Editing an antibody Fv against a chromosome partitioning protein

The starting design is an antibody Fv modelled on a chromosome partitioning protein from Bacteroidota, possibly a single domain of it.

Target sequence: MSKIITIAHQKGGVGKSTLALNLSYRFSHDVKIALTDVDPQGTIMNLKGLVEDFDIINFDNVKKLKKSEYDVVFIDSPPYIIETIQPIFEESDFVLVPTKVGVPDIMAISTTIDLIKKAQKKNKNLKAAIVLNMLKPNVKIKEQAIEQLKKYDLPILSSIHDRISYGSSFLNGGVISSNDKQAKDEIEKLSNEILNLL

Starting design: VH: QVQLQESGPGLVKPSQTLSLTCTVSAYSITSRYTWNWIRQHPGKGLEWIGYINRTRRTKYNPSLKSRVTISRDTSKNQFSLKLSSVTAADTAVYYCARRVPYIALDSWGQGTTLTVSS VL: DIQMTQSPSSLSASVGDRVTITCRASQNIYNRLAWYQQKPGKVPKPLIYSASNLQSGVPSRFSGSGSGTDFTLTISSLQPEDVATYFCHQNFLLPRTFGAGTKLELK

Modelled complex:
Amino acid sequence: MSKIITIAHQKGGVGKSTLALNLSYRFSHDVKIALTDVDPQGTIMNLKGLVEDFDIINFDNVKKLKKSEYDVVFIDSPPYIIETIQPIFEESDFVLVPTKVGVPDIMAISTTIDLIKKAQKKNKNLKAAIVLNMLKPNVKIKEQAIEQLKKYDLPILSSIHDRISYGSSFLNGGVISSNDKQAKDEIEKLSNEILNLL
Amino acid sequence: QVQLQESGPGLVKPSQTLSLTCTVSAYSITSRYTWNWIRQHPGKGLEWIGYINRTRRTKYNPSLKSRVTISRDTSKNQFSLKLSSVTAADTAVYYCARRVPYIALDSWGQGTTLTVSS
Amino acid sequence: DIQMTQSPSSLSASVGDRVTITCRASQNIYNRLAWYQQKPGKVPKPLIYSASNLQSGVPSRFSGSGSGTDFTLTISSLQPEDVATYFCHQNFLLPRTFGAGTKLELK
């Protein structure tokens, strides 16, 4: 059975899904993985043919994905379609919740967290964690964000900083294959933390 | 620096299975490359057969998919091609080659000629 | 399958000439195109990747251009050692496909 790792993005602009792509690149070094987007018109689905390290597949039925040939399937999912997201969380092994540090961003994940906790009632093995994404250097703001996130009662994993390499490397094997050692270390550490919680 | 060397029979009869092995030196086949088989027909261009990577993910040319298996032996640092039910149309020079993803087939073996003949 | 159409199929040129070889893909392949040189009796050698990036160790007289469906390999000043067959190769979709080649000879 394939492990399902769902990336539950908040609503956002251009460049969403960079985290799902870079985690997929890193995992593809060790295991056979696929990446899919719940939105068939999403950014990830437009990358078919351009990504060589792993398969980008059409989203269908999450139960079929669990029976696939892959060791791990990453699902990139926007959080705002409850009827679509709830069955995905119920069948996931792990849900990662990225958020920015702003108060509106942190408040906006409450609905996603509620859906995860609802899914955990049916799926006792479901794990979840929060990650600060696109972080700029500011110790005080980061500490305040972590304090606000404690109320959600989920692990807070190592942060992903705002770096040009995350965008510039996604068609060339991701940051794990780039010359940006700091970005490589961030993705490696985050990947290991996810594996430890699985 | 990486070196690739094909080995296998030079002559195979119709309907038999071709078996070729590529021995890789100076680099591990478990590294981040794809390990490819490519053939060149007499007087014609190049045809990609397929590849295997370090996680045993395989991709094959659809025109050959039902007859092709690519596998690897990590302990010998080798990868292999099996092509079943050969015909005269399979007569070609067979190359193994390493590809740097997103870049090119940067290292090729010397090639080994396969003739399919009664 | 993506068809790669090379032209011309053969070409004669003099030392010092500017040589241009073209490759057309049957659909958009973005910049996922490589060029290879195969000298007589030798194995293919990469020249250009991603349509325009020069492979390490390749003389600067070689250059590549184009995107989408139309691609060009240029030799700015032909040298005697450039006698070879040149192949384009698309790396966008499986199966990876090659052009039929352009045989370059000296006049």

All structures and outcomes here are computed, and none comes from an experiment. Heavy-chain residues carry the prefix H:, light-chain residues L:, and target residues no prefix. Numbering is sequential along each chain and follows no antibody scheme.

The Fv sits over the target loop from Gly49 to Phe54. In CDR-H3, H:Tyr102 lies between Glu52 and Asp53 and a second loop, Leu171 to Gly173. Basic heavy-chain residues pair with the acids Glu52, Asp53 and Asp55, while CDR-H2 also reaches His29 to Val31. The light chain covers Gly49 and Leu50. Each variant is compared with the parent sequence, the best design up to that point.

1. Problem: H:Arg99, salt-bridged to Glu52, goes to Lys; L:Tyr30, resting on Leu50, to Ile; and L:Leu93, grazing Gly49, to Lys. What does this do to the interaction? Solution: It is predicted to loosen, and the parent sequence stays. H:Lys99 keeps the salt bridge and L:Lys93 lies against Leu50, but L:Ile30 has no lasting contact, and L:Arg32 loses its hydrogen bond to the Leu50 backbone. These losses may outweigh new bonds elsewhere, though no edit can be singled out.

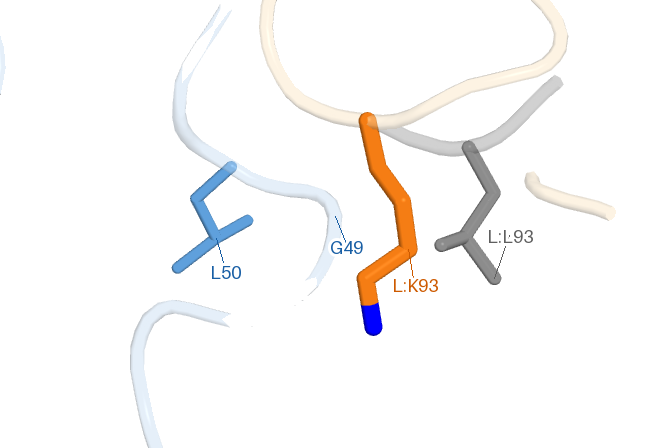
L:Leu93 to Lys beside Gly49 and Leu50, with the old side chain gray, the new one orange and target residues blue. The close-ups each come from a single predicted structure, whose polar contacts are dashed; the text follows the consensus of the predictions, so the two can differ.

2. Problem: H:Thr55 packs against Asp30 and Val31, H:Lys59 pairs with Asp55, and L:Phe92 covers Gly49 and Leu50. Will H:Thr55 to Trp, H:Lys59 to His and L:Phe92 to Val let the binder engage more strongly? Solution: No, far less strongly by prediction, and the edits are dropped. No reliable binding position emerges. Crowding at H:55, a lost positive charge and less cover for Leu50 are all plausible causes.

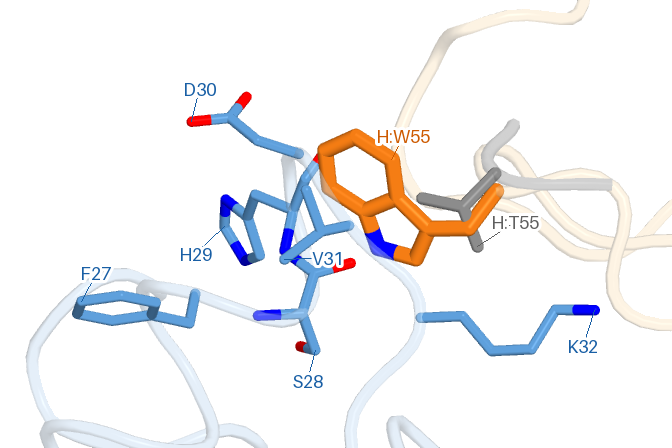
H:Thr55 to Trp near Phe27 to Lys32, with the variant laid onto the parent's pose.

3. Problem: H:Arg32 pairs with Asp53 and hydrogen-bonds to Ser177, H:Thr55 meets Asp30 and Val31, and L:Tyr30 meets Leu50. Tighter or looser binding after H:Arg32 to Trp, H:Thr55 to Tyr and L:Tyr30 to Lys? Solution: Much looser, as modelled, so the parent sequence stands. The Fv's placement is uncertain. This is another setback involving an aromatic ring at H:55, which suggests limited room, although Trp at H:32 also cannot form a salt bridge.

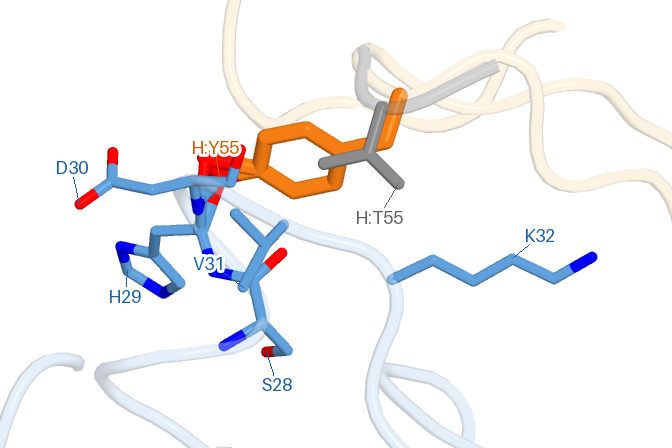
H:Thr55 to Tyr beside Ser28 to Lys32.

4. Problem: Imagine H:Arg54 to His, H:Arg99 to Lys and L:Arg96 to Trp. H:Arg54 leans on His29 and hydrogen-bonds to its backbone, H:Arg99 pairs with Glu52, and L:Arg96 only brushes Glu52. How would affinity compare? Solution: Predicted affinity is higher, and this variant becomes the parent sequence. H:His54 bonds to the backbones of both Ser28 and His29, H:Lys99 retains the salt bridge, and L:Trp96 packs against Glu52. H:Tyr51 also gains a bond to the Glu52 backbone, while L:Tyr30 leaves Leu50. A compact polar ring may suit the exposed backbone near His29, and the broad indole may help hold Glu52, but the gain belongs to the set.

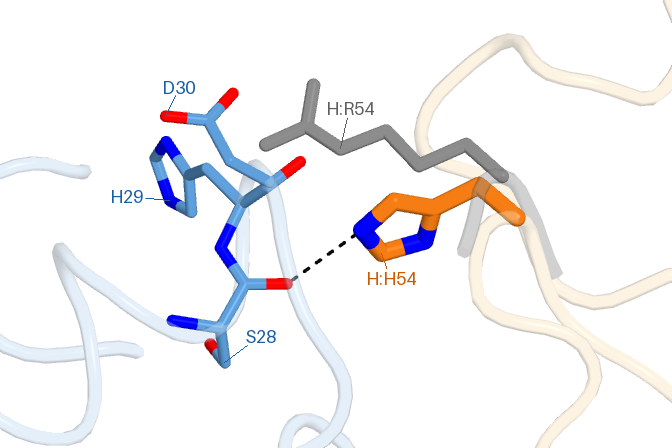
H:Arg54 to His beside Ser28, His29 and Asp30.

5. Problem: Assume H:Pro101 to Arg and H:Tyr102 to Phe. The proline hardly reaches Glu52, while the tyrosine hydrogen-bonds to Glu52 and Asp53 and packs against both and against Leu171 to Gly173. Is binding predicted to drop? Solution: Yes, sharply, and neither edit is kept. The model finds no convincing complex. Phe keeps the ring but lacks the hydroxyl needed for side-chain hydrogen bonds, and removing proline may also relax the shape of CDR-H3.

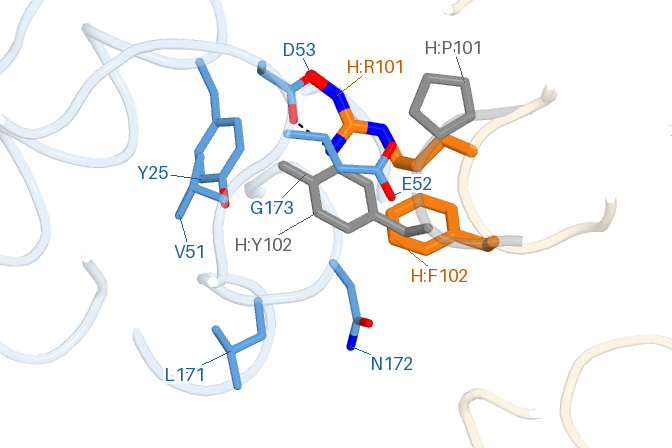
H:Tyr102 to Phe and H:Pro101 to Arg among Tyr25, Val51 to Asp53 and Leu171 to Gly173.

6. Problem: H:Trp35, which makes no regular target contact, goes to Leu; H:His54, bonded to the Ser28 and His29 backbones, to Arg; and H:Lys99, paired with Glu52, to Leu. What happens to the interaction? Solution: It is predicted to loosen greatly, leaving the parent sequence in place. The Fv has no dependable pose. Arg54 on the heavy chain was compatible with the starting complex, so likelier causes are the lost charge opposite Glu52 or the loss of H:Trp35 as internal support for the loops.

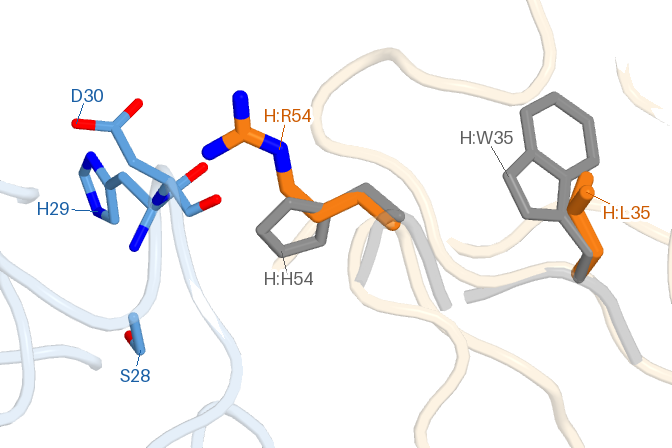
H:His54 to Arg and H:Trp35 to Leu, with Ser28 to Asp30 drawn and the variant laid onto the parent's pose.

7. Problem: H:Asn53 just grazes Asp53, as H:Pro101 does Glu52. Will H:Asn53 to Phe and H:Pro101 to Ile give stronger engagement? Solution: No, the prediction is far weaker, and both edits are discarded. The new side chains do pack against those acids, and H:Arg32 gains polar contacts. However, H:Tyr51 loses its bond to Glu52, H:His54 its bond to Ser28, and H:Tyr102 its contact with Leu171. Hydrophobic bulk here may shield the acids from water without pairing with them, while nudging neighbours out of place.

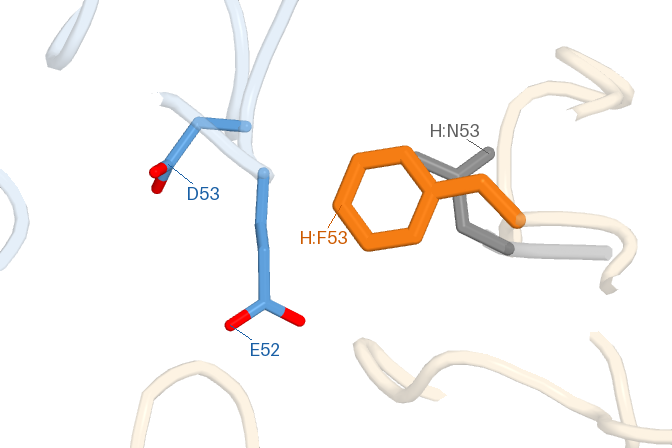
H:Asn53 to Phe beside Glu52 and Asp53.

8. Problem: L:Tyr30 now has no persistent contact, while L:Arg32 pairs with Glu52 and bonds to the Leu171 backbone. Tighter or looser after L:Tyr30 to Ile and L:Arg32 to Lys? Solution: Tighter, by prediction, and both edits join the parent sequence. L:Lys32 gives up the salt bridge but keeps the backbone bond, packs against Leu171 and hydrogen-bonds to Asn172. L:Ile30 only skims Leu171. The slimmer lysine may fit this loop better, although the two edits are not tested separately here.

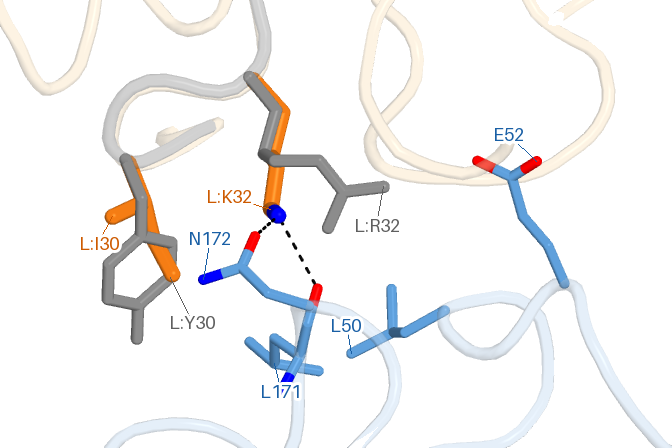
L:Arg32 to Lys and L:Tyr30 to Ile near Leu50, Glu52, Leu171 and Asn172.

9. Problem: Imagine H:Thr55 to Val, H:Tyr102 to Met and L:Leu93 to Gln. H:Thr55 rests on Val31 and Lys32, H:Tyr102 bridges the Glu52 and Asn172 loops, and L:Leu93 covers Gly49 and Leu50. How would affinity compare? Solution: It is computed to be much lower, and the variant is set aside. No trustworthy docking results. Met offers neither a flat ring nor a side-chain hydrogen-bond donor, making it a likely contributor, though the other edits may share the cost.

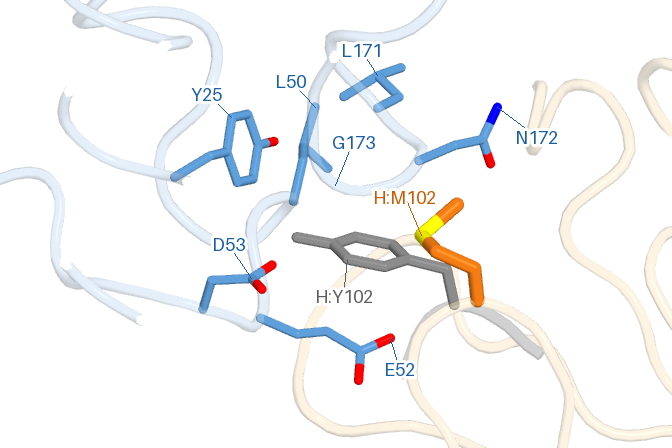
H:Tyr102 to Met among Tyr25, Leu50, Glu52, Asp53 and Leu171 to Gly173, with the variant laid onto the parent's pose.

10. Problem: Assume H:Arg57 to Ile, H:Lys99 to Arg and H:Tyr102 to His. H:Arg57 bonds to the Glu52 backbone, lies on Phe54 and pairs with Asp55; H:Lys99 pairs with Glu52; and H:Tyr102 spans the two loops. Is binding predicted to drop? Solution: No, it is predicted to rise, and all three edits are carried forward. H:Ile57 packs against Lys32, Phe54 and Asp55, and H:Arg99 maintains the salt bridge. H:His102 keeps the bond to Asp53 and adds one to the Leu171 backbone, while H:Lys59 gains one to the Phe54 backbone. His appears to preserve what matters about Tyr, a ring that can hydrogen-bond, and Ile's packing may make up for the lost charge.

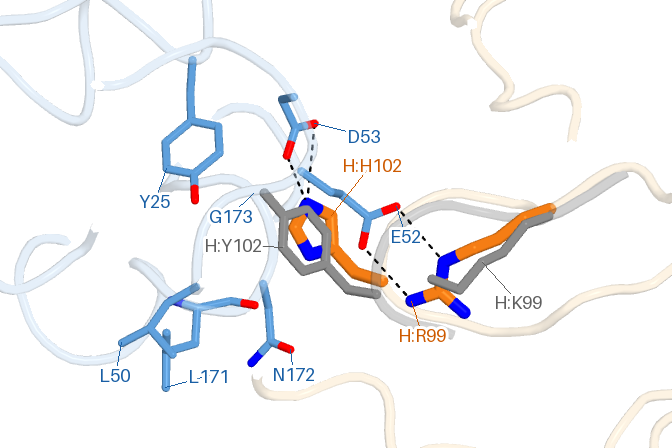
H:Tyr102 to His and H:Lys99 to Arg among Tyr25, Leu50, Glu52, Asp53 and Leu171 to Gly173.

11. Problem: H:Ile57, against Lys32, Phe54 and Asp55, goes to Arg; H:His102, bonded to Glu52, Asp53 and Leu171, to Tyr; and L:Leu93, over Gly49 and Leu50, to Gln. What does this do to the interaction? Solution: The model predicts that it loosens, so the parent sequence holds. H:Arg57 regains the Asp55 salt bridge and H:Tyr102 its earlier contacts, but L:Gln93 reaches only Leu50. H:Tyr51 lets go of Glu52, and H:Lys59 of the Phe54 backbone. The long arginine may compete with these neighbours for the same stretch of backbone.

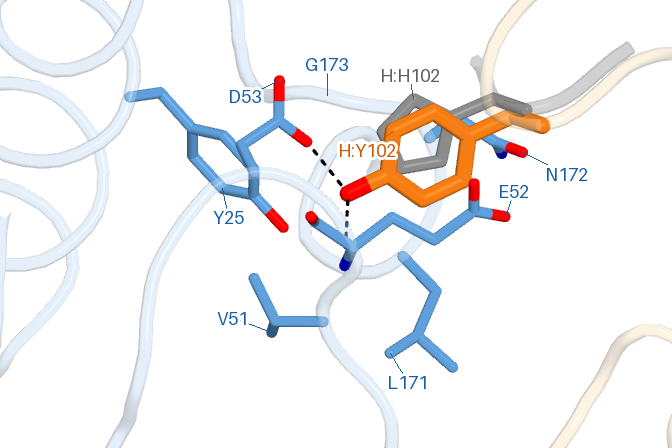
H:His102 to Tyr among Tyr25, Val51 to Asp53 and Leu171 to Gly173.

12. Problem: H:Tyr51 packs on Glu52 and bonds to its backbone, L:Lys32 holds Leu171 and Asn172, and L:Phe92 covers Leu50. Will H:Tyr51 to Arg, L:Lys32 to Gln and L:Phe92 to Ala strengthen engagement? Solution: No, it is expected to weaken greatly, and the edits are rejected. H:Arg51 touches Glu52 without forming a salt bridge or the backbone bond, while L:Gln32 and L:Ala92 make only glancing contact. The shorter light-chain residues probably leave the Leu50 and Leu171 patch poorly covered.

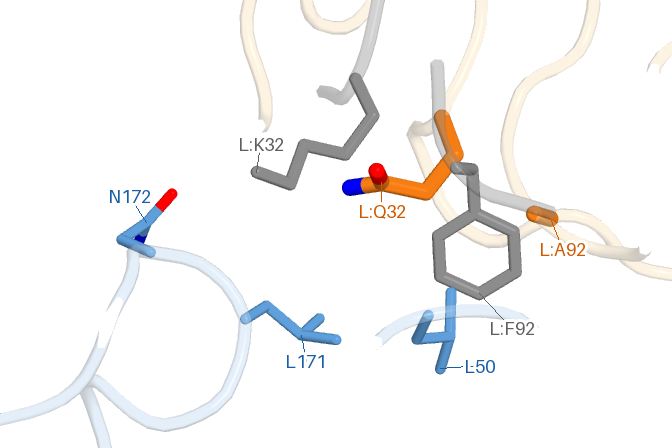
L:Lys32 to Gln and L:Phe92 to Ala near Leu50, Leu171 and Asn172.

13. Problem: H:His102 links the two loops, L:Phe92 rests on Leu50, and L:Leu94 packs against Gly49 with a backbone-to-backbone hydrogen bond. Tighter or looser after H:His102 to Thr, L:Phe92 to Met and L:Leu94 to Tyr? Solution: Far looser in the prediction, and nothing is carried forward. H:Thr102 touches only Asn172, L:Met92 still meets Leu50, and L:Tyr94 keeps the packing but loses the bond. Thr is polar, yet seems too short to span the two loops.

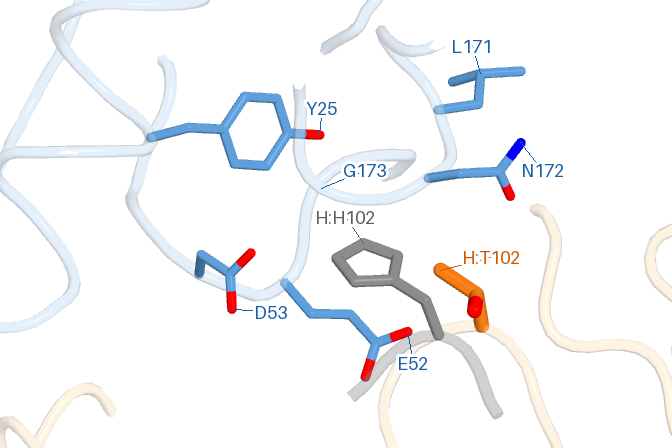
H:His102 to Thr among Tyr25, Glu52, Asp53 and Leu171 to Gly173.

14. Problem: Imagine H:Asn53 to Asp, H:Ile57 to Val and H:Arg99 to Thr. H:Asn53 brushes Glu52 and Asp53, H:Ile57 meets Lys32, Phe54 and Asp55, and H:Arg99 pairs with Glu52. How would affinity compare? Solution: Modelled affinity is much lower, and the parent sequence is retained. The complex cannot be placed with confidence. Adding a negative charge and removing a positive one beside two target acids probably causes repulsion, and Val offers less packing surface.

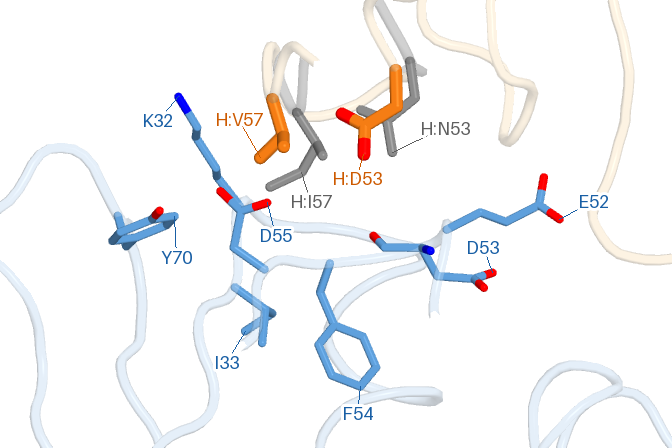
H:Ile57 to Val and H:Asn53 to Asp near Lys32, Ile33, Glu52 to Asp55 and Tyr70, with the variant laid onto the parent's pose.

15. Problem: Assume H:His102 to Thr, L:Lys32 to Phe and L:Leu94 to His. H:His102 bonds to Glu52, Asp53 and Leu171, L:Lys32 to Leu171 and Asn172, and L:Leu94 to Gly49. Is binding predicted to drop? Solution: Yes, steeply, and the variant is dropped. No well-defined binding mode remains. Thr lacks the reach of His, and the Phe side chain cannot hydrogen-bond, so both anchors on the Leu171 loop are probably lost together.

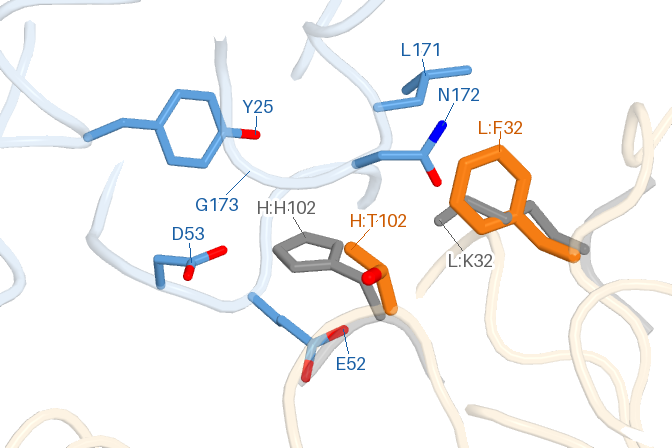
H:His102 to Thr and L:Lys32 to Phe near Tyr25, Glu52, Asp53 and Leu171 to Gly173, with the variant laid onto the parent's pose.

The best design overall is variant 10, which has a confidently modelled interface and is predicted to bind far better than the start. It carries H:Arg54 to His, H:Arg57 to Ile, H:Tyr102 to His, L:Tyr30 to Ile, L:Arg32 to Lys and L:Arg96 to Trp.

Final design: VH: QVQLQESGPGLVKPSQTLSLTCTVSAYSITSRYTWNWIRQHPGKGLEWIGYINHTRITKYNPSLKSRVTISRDTSKNQFSLKLSSVTAADTAVYYCARRVPHIALDSWGQGTTLTVSS VL: DIQMTQSPSSLSASVGDRVTITCRASQNIINKLAWYQQKPGKVPKPLIYSASNLQSGVPSRFSGSGSGTDFTLTISSLQPEDVATYFCHQNFLLPWTFGAGTKLELK

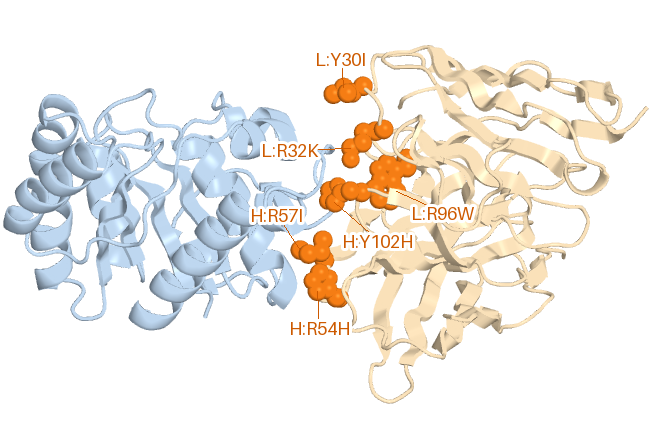
The whole final complex, with the target pale blue, the binder pale orange and side chains that differ from the start as orange spheres.

So what does this target want? Because the edits come in groups, each preference is an inference. At the centre, the predictions favor a hydrogen-bonding ring at H:102, His or Tyr, between Asp53 and the Leu171 loop. They favor a positive charge at H:99, Arg or Lys, facing Glu52, with H:Tyr51 and L:Trp96 packed around that acid.

Along CDR-H2, they favor His at H:54 for the Ser28 and His29 backbones, a small Thr at H:55, Ile at H:57 against Phe54, and Lys at H:59 for Asp55. On the light chain, they favor Lys at L:32 for Leu171 and Asn172, and hydrophobic L:Phe92, L:Leu93 and L:Leu94 over Gly49 and Leu50.

The predictions disfavor variants with Phe, Met or Thr at H:102, an uncharged H:99, aromatic bulk at H:55, Phe or Asp at H:53, or a replacement for H:Pro101. Extra contacts are not enough when they come at the expense of the backbone hydrogen bonds that appear to position the Fv.